Substitutions in a minibinder against a Butyricicoccus PTS subunit IIA

An aspartate, flanked by a glutamate and a histidine, marked the binding site on PTS sugar transporter subunit IIA from Butyricicoccus. The starting design was a 70-residue minibinder. Nothing was assayed: the structures and all effects on binding were a model's predictions.

Target sequence: MTTATFDFMAPATGKCVPIEAVHHSLSDRTLGEGIAIFPNNNTVVAPCNGVITRVSDHAVTLFDSEHDIELLLTADMEAQHHDFQLHVKAGQTVTTGTELFSCDVAAIKAQGGYVDFSCIVTNLPAEEVSVCAGDVETGKTRMFSCSCPMV

Starting binder: QKLSRKKIRRIIRFLRREQRKARREGKNAVIRIKNYTVFVEPGKSLRIVDKDGNERPVTFSELVELLQEQ

Structure prediction before any mutation:
């Protein structure tokens, strides 16, 4: 049995930092390793094919059944949640680029509010997730890579 | 009695290892944790069965929440 590295592309556009650089519940070591994006756009898209396993008023969980990788995608904002719009539901099959959720980032920022879009790998230890930082563009720039056992 | 945060982290690390093992070996696993039975199957998210017999998918973050409620 061998392992391979699989790249995951940014689900939003903006400045990408490691998740430990933001001070929120998502940086709790229990949740996993990943990134946060300070966004320039409103929409978070699926970074891979998979199935939506859970939705809430601030987050979507996506399971990549090809690689057995669980991704938690969240909007963390101080502004009101009522601008948060889900575009998917639990049980739904999605492909890379499927719109998952959106919010009005410009309106939040105009009010002096905080917003980031985060993507966390919840089922891998940190050493199996290699985070990239810098400016990212939706679907084009790698945000992190994961180790995956080959079946 | 409530599980400590340290014990919950240990359980989550164990489940991560079991899921990767199940993928690597192509075999299912069944794990009992507190009042839950956790099913590990390659290609699928985790599933739980609680003591009421309800089976459903569960995420890792949700499982942390469930274990904290004890």
């Amino acid at each position: 049995m061998t392992t391979a590295t699989f790249d995951f592309m940014a689900p939003a556009t903006g400045k990408c930092v490691p998740i430990e650089a933001v001070h929120h519940s998502l940086s709790d070591r229990t949740l996993g390793e990943g990134i946060a994006i300070f966004p320039n756009n409103n929409t978070v898209v699926a970074p891979c094919n998979g199935v939506i396993t859970r939705v809430s008023d601030h987050a979507v969980t996506l399971f990549d059944s090809e690689h057995d990788i669980e991704l938690l995608l969240t909007a963390d904002m101080e502004a009101q949640h009522h601008d948060f719009q889900l575009h998917v539901k639990a049980g739904q099959t999605v492909t890379t680029g499927t719109e998952l959720f959106s919010c009005d980032v410009a309106a939040i920022k105009a009010q002096g509010g905080y917003v980031d879009f985060s993507c966390i790998v919840t089922n891998l230890p940190a050493e199996e997730v290699s985070v990239c930082a810098g400016d990212v563009e939706t679907g084009k720039t790698r945000m992190f890579s994961c180790s995956c056992p080959m079946v | 009695q409530k599980l400590s945060r340290k014990k919950i982290r240990r359980i989550i690390r164990f489940l991560r290892r079991e899921q990767r093992k199940a993928r690597r070996e192509g075999k299912n696993a069944v794990i009992r944790i507190k009042n839950y039975t956790v099913f590990v199957e390659p290609g699928k998210s985790l599933r739980i069965v609680d003591k009421d017999g309800n089976e459903r998918p569960v995420t890792f973050s949700e499982l942390v929440e469930l274990l904290q409620e004890q």

That aspartate was the target's Asp68. The binder's first helix brought Arg20 and Arg23 to it, and Arg16 to the target loops around Thr30 and Asn123. Its second helix ran past the target's Glu70, Leu31 and Arg54. Each design was made from the best so far, called the template, and compared with it.

The first design put aspartate in place of Glu25 and serine in place of Glu65, and predicted affinity fell sharply. Glu25, in the first helix, had no lasting contact, whereas Glu65, in the second, formed a salt bridge with the target's Arg54. The variant could not be placed reliably on the target. Losing the charge pair was a plausible cause, though neither substitution was tried alone.

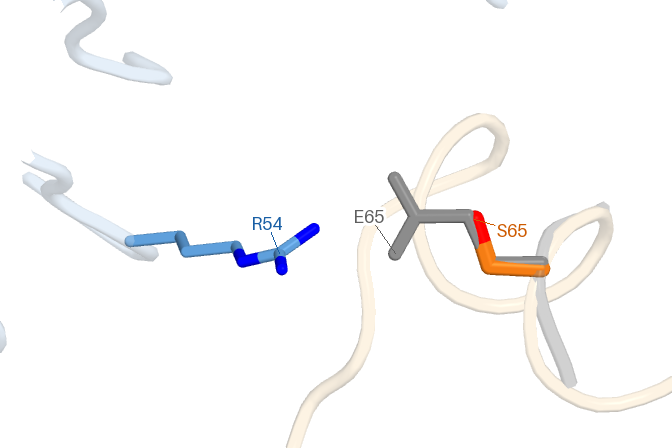
Serine in place of Glu65 near the target's Arg54, overlaid on the template's pose, with the old side chain gray, the new one orange and target residues blue. Here and below, any dashes link polar atoms that lie close in one sampled model; the description keeps to bonds found in a majority of the models.

Phenylalanine in place of Arg23 was predicted to be strongly deleterious. The arginine had paired with the target's Asp68, hydrogen-bonded to the backbone of Glu66 and Pro149, and lain against His67, Cys148 and Val151. No credible binding mode remained, presumably because an aromatic ring offers bulk without the charge or hydrogen-bond donors.

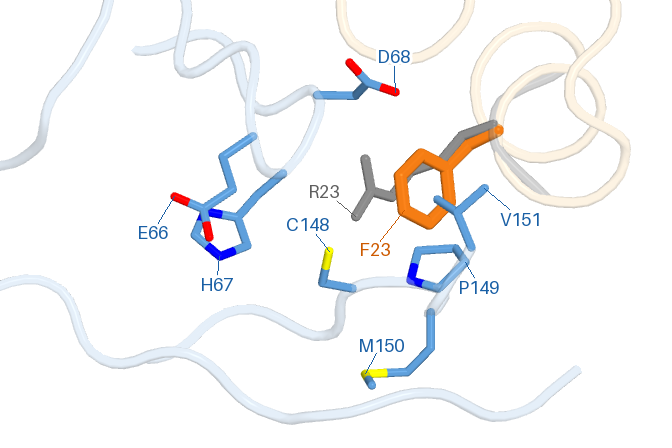
Phenylalanine in place of Arg23, overlaid on the template's pose near the target's Glu66, Asp68 and Pro149.

With valine in place of Arg16, the design underperformed in silico. Arg16 had donated hydrogen bonds to the backbone of the target's Thr30 and Thr122 while resting on Asn123 and Leu124. Valine kept only the packing against Asn123. The binder's Gln19 and Arg20 also lost contacts, and new ones from its Arg5 and Ile8 near Thr30 apparently did not compensate.

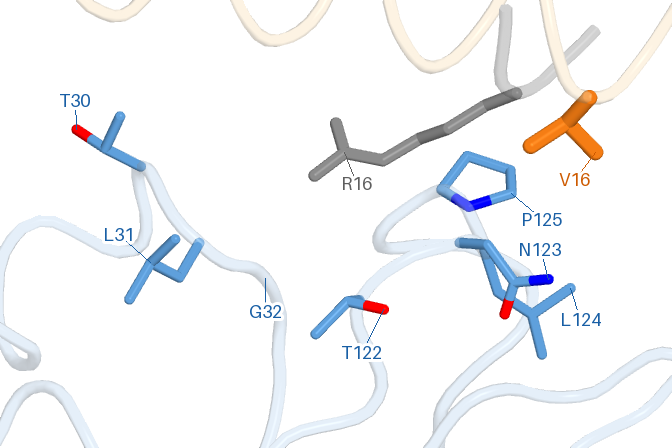
Valine in place of Arg16, with the target's Thr30, Thr122, Asn123 and Leu124.

Threonine in place of Val64 made the modelled interface deteriorate badly. This second-helix valine had rested against the target's Thr30, and the variant's position became uncertain. Threonine is nearly the same shape, so the position may need a nonpolar side chain, but that modest contact hardly explained so large an effect.

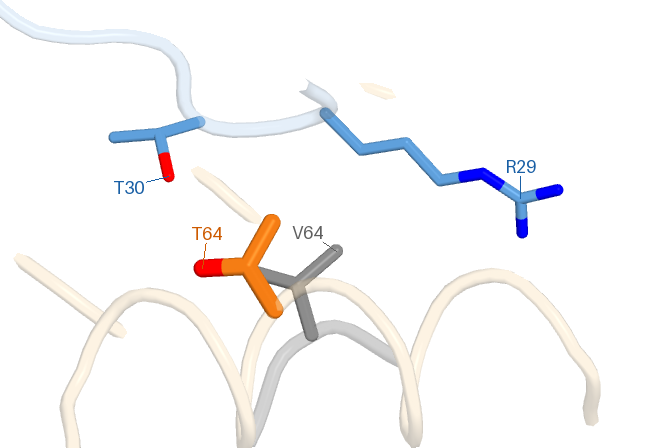
Threonine in place of Val64, beside the target's Arg29 and Thr30.

Next came glutamine in place of Val64 with tryptophan in place of Glu65, which underperformed heavily in silico. No dependable complex emerged. The pair put a polar group against the target's Thr30 and removed the acid facing Arg54, and either could have been responsible.

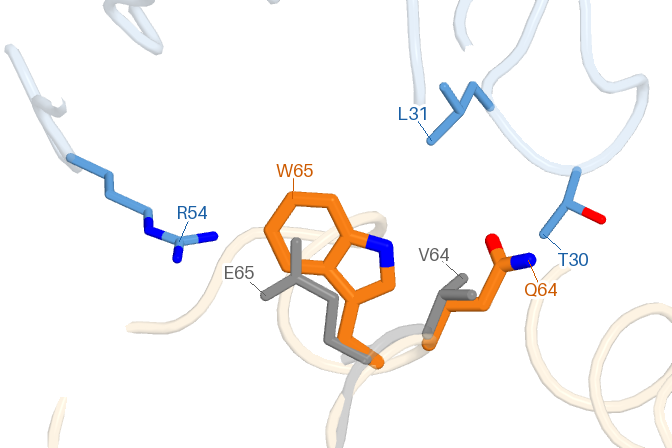
Glutamine in place of Val64 and tryptophan in place of Glu65, overlaid on the template's pose near the target's Thr30, Leu31 and Arg54.

Aspartate in place of Pro42, together with glutamine in place of Glu62, lowered predicted affinity steeply. Pro42, in a binder loop, had grazed the target's Asp68, and Glu62, in the second helix, had leaned on Arg54. The variant had no well-defined placement. An acid beside Asp68 could have been repelled, and a neutral amide would attract Arg54 less, but the effects were not separated.

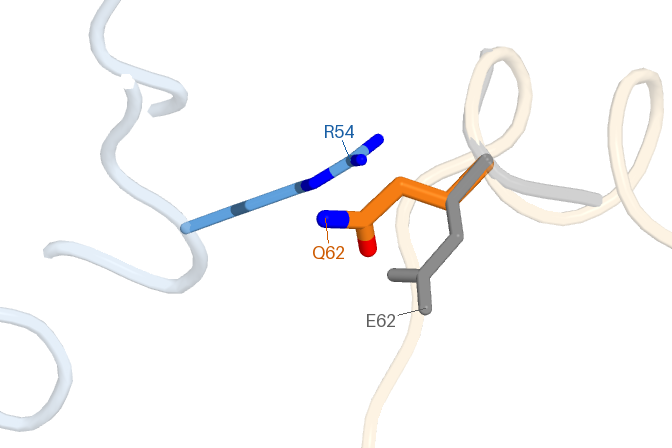
Glutamine in place of Glu62, overlaid on the template's pose beside the target's Arg54.

Histidine in place of Phe60 was predicted to be highly deleterious. At the start of the second helix, Phe60 had made a backbone hydrogen bond to the target's Glu70 and packed against Glu70, Thr122 and Asn123. The variant could not be docked convincingly. Histidine has the same backbone, so its smaller, more polar ring was the likely problem.

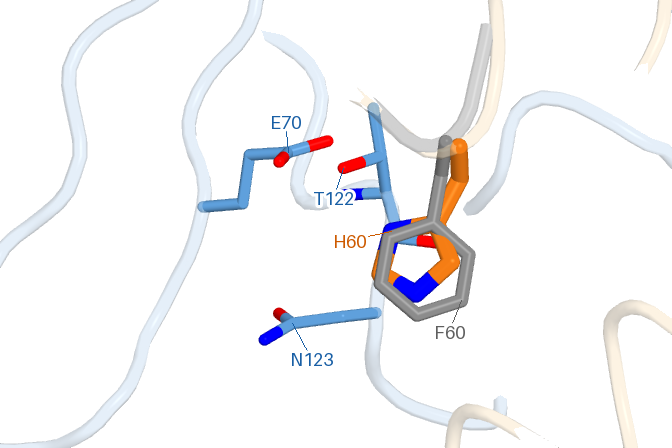
Histidine in place of Phe60, overlaid on the template's pose among the target's Glu70, Thr122 and Asn123.

Threonine in place of Ser4 was predicted to be beneficial, and this design became the template. Neither residue, in the loop before the first helix, touched the target consistently, so the contacts did not explain the gain.

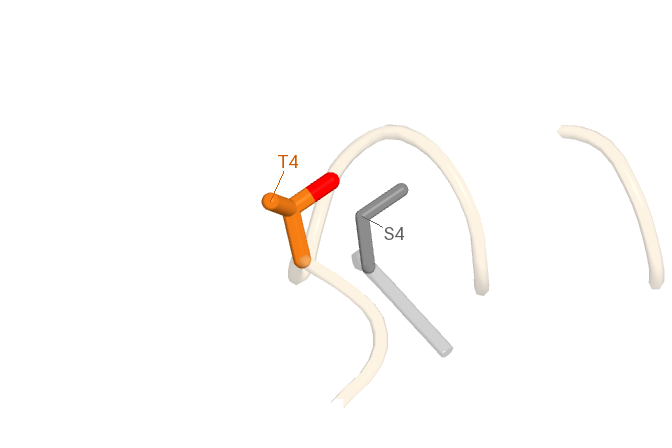
Threonine in place of Ser4, with no target residue near enough to be drawn.

On the new template, phenylalanine was again put in place of Arg23, and predicted affinity dropped steeply. The arginine had still held the target's Asp68 and the backbone of Glu66 and Pro149. The binding mode again became uncertain, strengthening the inference that ring packing could not replace those polar bonds.

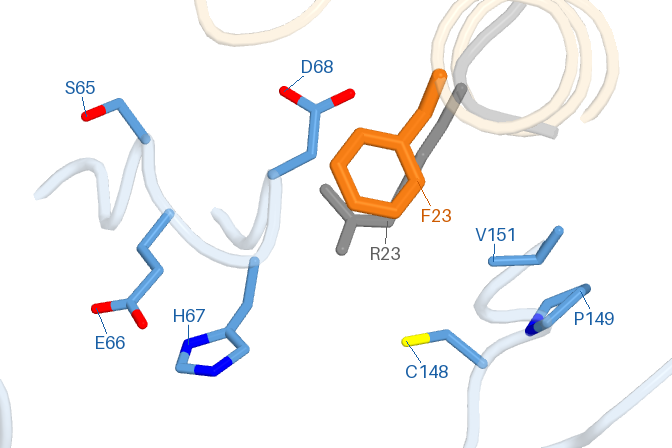
Phenylalanine in place of Arg23, with the target's Glu66, His67, Asp68 and Pro149.

With glutamate in place of Lys7 and lysine in place of Gln19, the modelled interface improved. Position 7, in the first helix, stayed clear of the target. Further along, Gln19 had hydrogen-bonded to the target's Asn123, whereas Lys19 formed a salt bridge with Asp68. The binder's Arg16 and Arg20 gained packing on Pro125, while contacts with Leu124, His67 and Phe63 were lost. The new charge pair was an appealing explanation, though it was not isolated. Both substitutions entered the template.

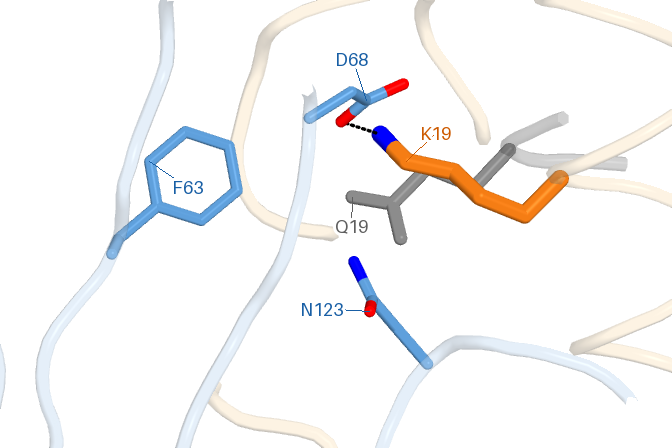
Lysine in place of Gln19, with the target's Phe63, Asp68 and Asn123.

Glutamate in place of Arg13 plus histidine in place of Arg20 outperformed the template in silico, and both were carried forward. Position 13, in the first helix, made no persistent contact either way. Arg20 had by now formed salt bridges with the target's Glu127 and Glu128. His20 gave these up but still packed against Pro125, Glu128 and Pro149. Meanwhile the binder's Arg23 traded its hydrogen bond to Pro149 for bonds to Asn123 and the backbone of Asp68. The shorter histidine may have let Arg23 resettle, but credit belonged to the pair.

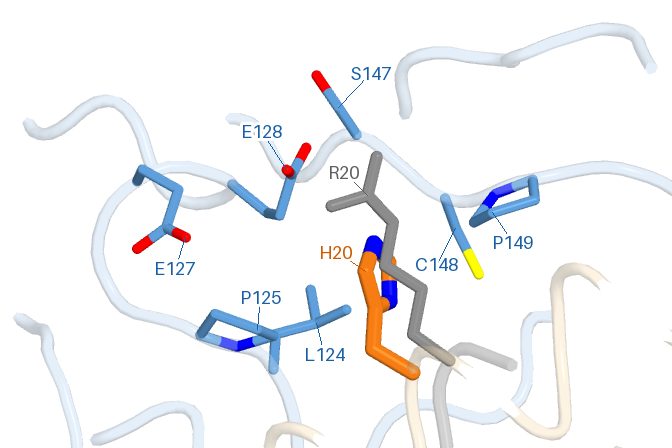
Histidine in place of Arg20, with the target's Pro125, Glu127, Glu128 and Pro149.

Serine in place of both Lys19 and Glu62 caused a large fall in predicted affinity. Ser19 no longer reached the target's Asp68, and Ser62 touched Arg54 without the salt bridge Glu62 had acquired. The binder's Arg23 also lost its hydrogen bonds to the backbone of Asp68 and Asn123. The lost charge pairs probably mattered, although their shares were unknown.

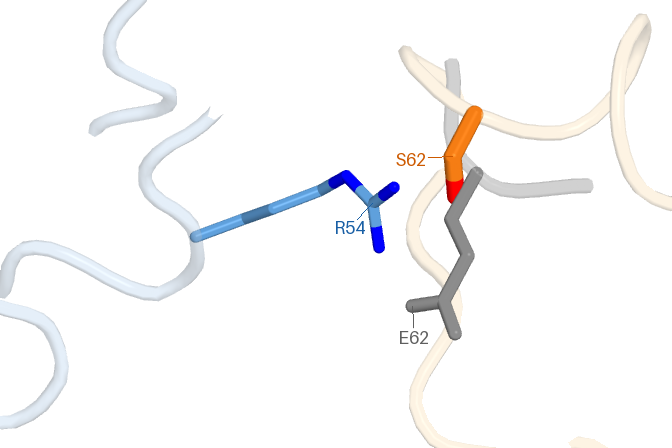
Serine in place of Glu62, beside the target's Arg54.

Leucine in place of Arg24 was predicted to be severely deleterious. This first-helix arginine had lain against the target's Met1 and Pro149, and the variant found no reliable position. Leucine might seem suited to such nonpolar neighbours, so the contacts left the result unexplained; arginine's length or charge may have mattered.

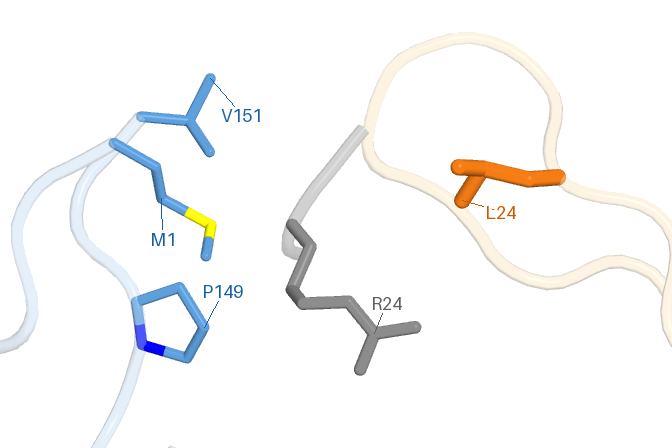
Leucine in place of Arg24, overlaid on the template's pose near the target's Met1, Pro149 and Val151.

Arginine in place of Lys44 was predicted to be neutral, and the template was kept. Both side chains, in a binder loop, only brushed the target's Phe63 and Asp68, so exchanging one long cation for another presumably changed little.

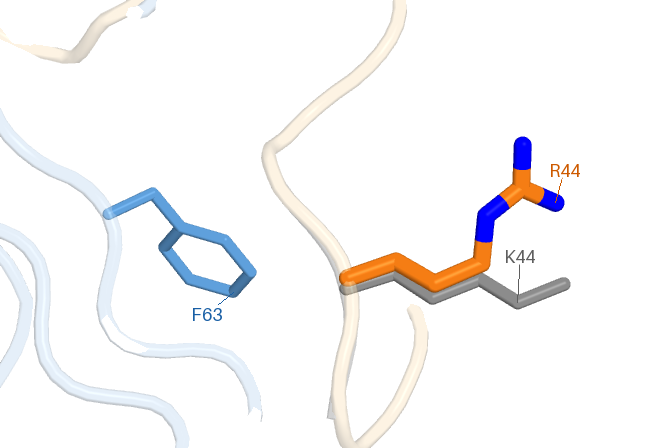
Arginine in place of Lys44, near the target's Phe63.

With glutamate in place of Phe60 and lysine in place of Val64, the modelled interface deteriorated drastically. Phe60 had been packing against the target's Thr122 and Asn123, and Val64 now against Leu31. No trustworthy complex was obtained. Charges at these nonpolar contacts, including an acid near the target's Glu70, probably fitted poorly, in keeping with the earlier polar substitutions at each position.

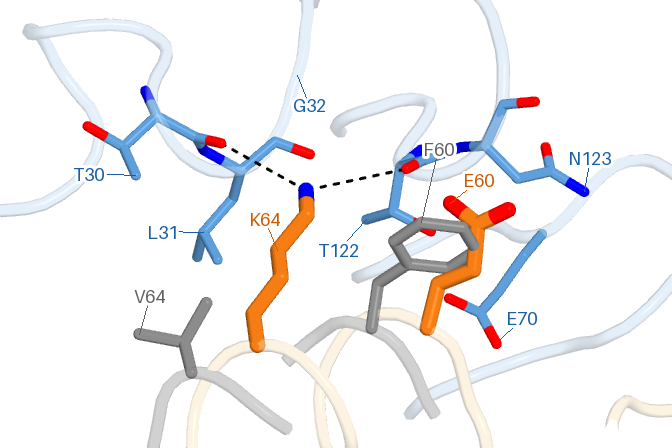
Glutamate in place of Phe60 and lysine in place of Val64, with the target's Leu31, Glu70, Thr122 and Asn123.

Glutamate in place of Arg16 underperformed by a wide margin in silico. The arginine had hydrogen-bonded to the backbone of the target's Thr30, Leu31 and Thr122 and packed along Asn123 to Pro125. The variant could not be positioned with any certainty. Like valine, glutamate cannot donate those bonds, and its negative charge may also have been repelled by the backbone carbonyls.

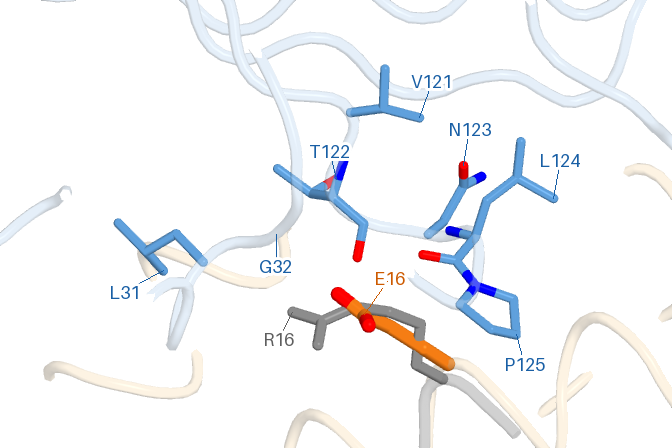
Glutamate in place of Arg16, overlaid on the template's pose near the target's Leu31, Thr122, Asn123 and Pro125.

The best design overall was the last template, carrying Thr4, Glu7, Glu13, Lys19 and His20. It far outperformed the starting binder in silico, and its interface was predicted with confidence.

Final binder: QKLTRKEIRRIIEFLRREKHKARREGKNAVIRIKNYTVFVEPGKSLRIVDKDGNERPVTFSELVELLQEQ

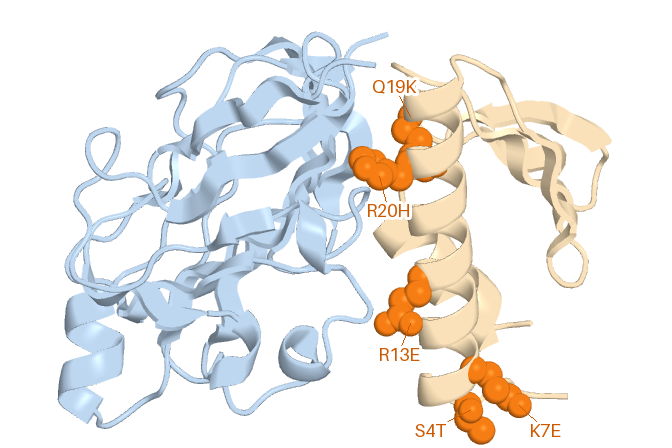
The final complex, with the target pale blue, the binder pale orange and side chains that differ from the start as orange spheres.

The predictions favored long, positively charged hydrogen-bond donors on the binder's first helix: Arg16 for the target's backbone at Thr30, Leu31 and Thr122, and Arg23 for Asp68 and Asn123. Arginine was also preferred to leucine at position 24, against Met1 and Pro149. Lys19 facing Asp68 and His20 over Pro125 were favored too, though each arrived with a partner substitution. On the second helix, they favored nonpolar Phe60 against the target's Thr122 and Asn123, and Val64 against Thr30 or Leu31. Acids at binder positions 62 and 65 appeared to suit the target's Arg54, on evidence from paired substitutions only. The changes to avoid were hydrophobic replacements for those arginines, an acid at position 16, polar or charged side chains at 60 and 64 and, less certainly, loss of the charges facing Asp68 and Arg54.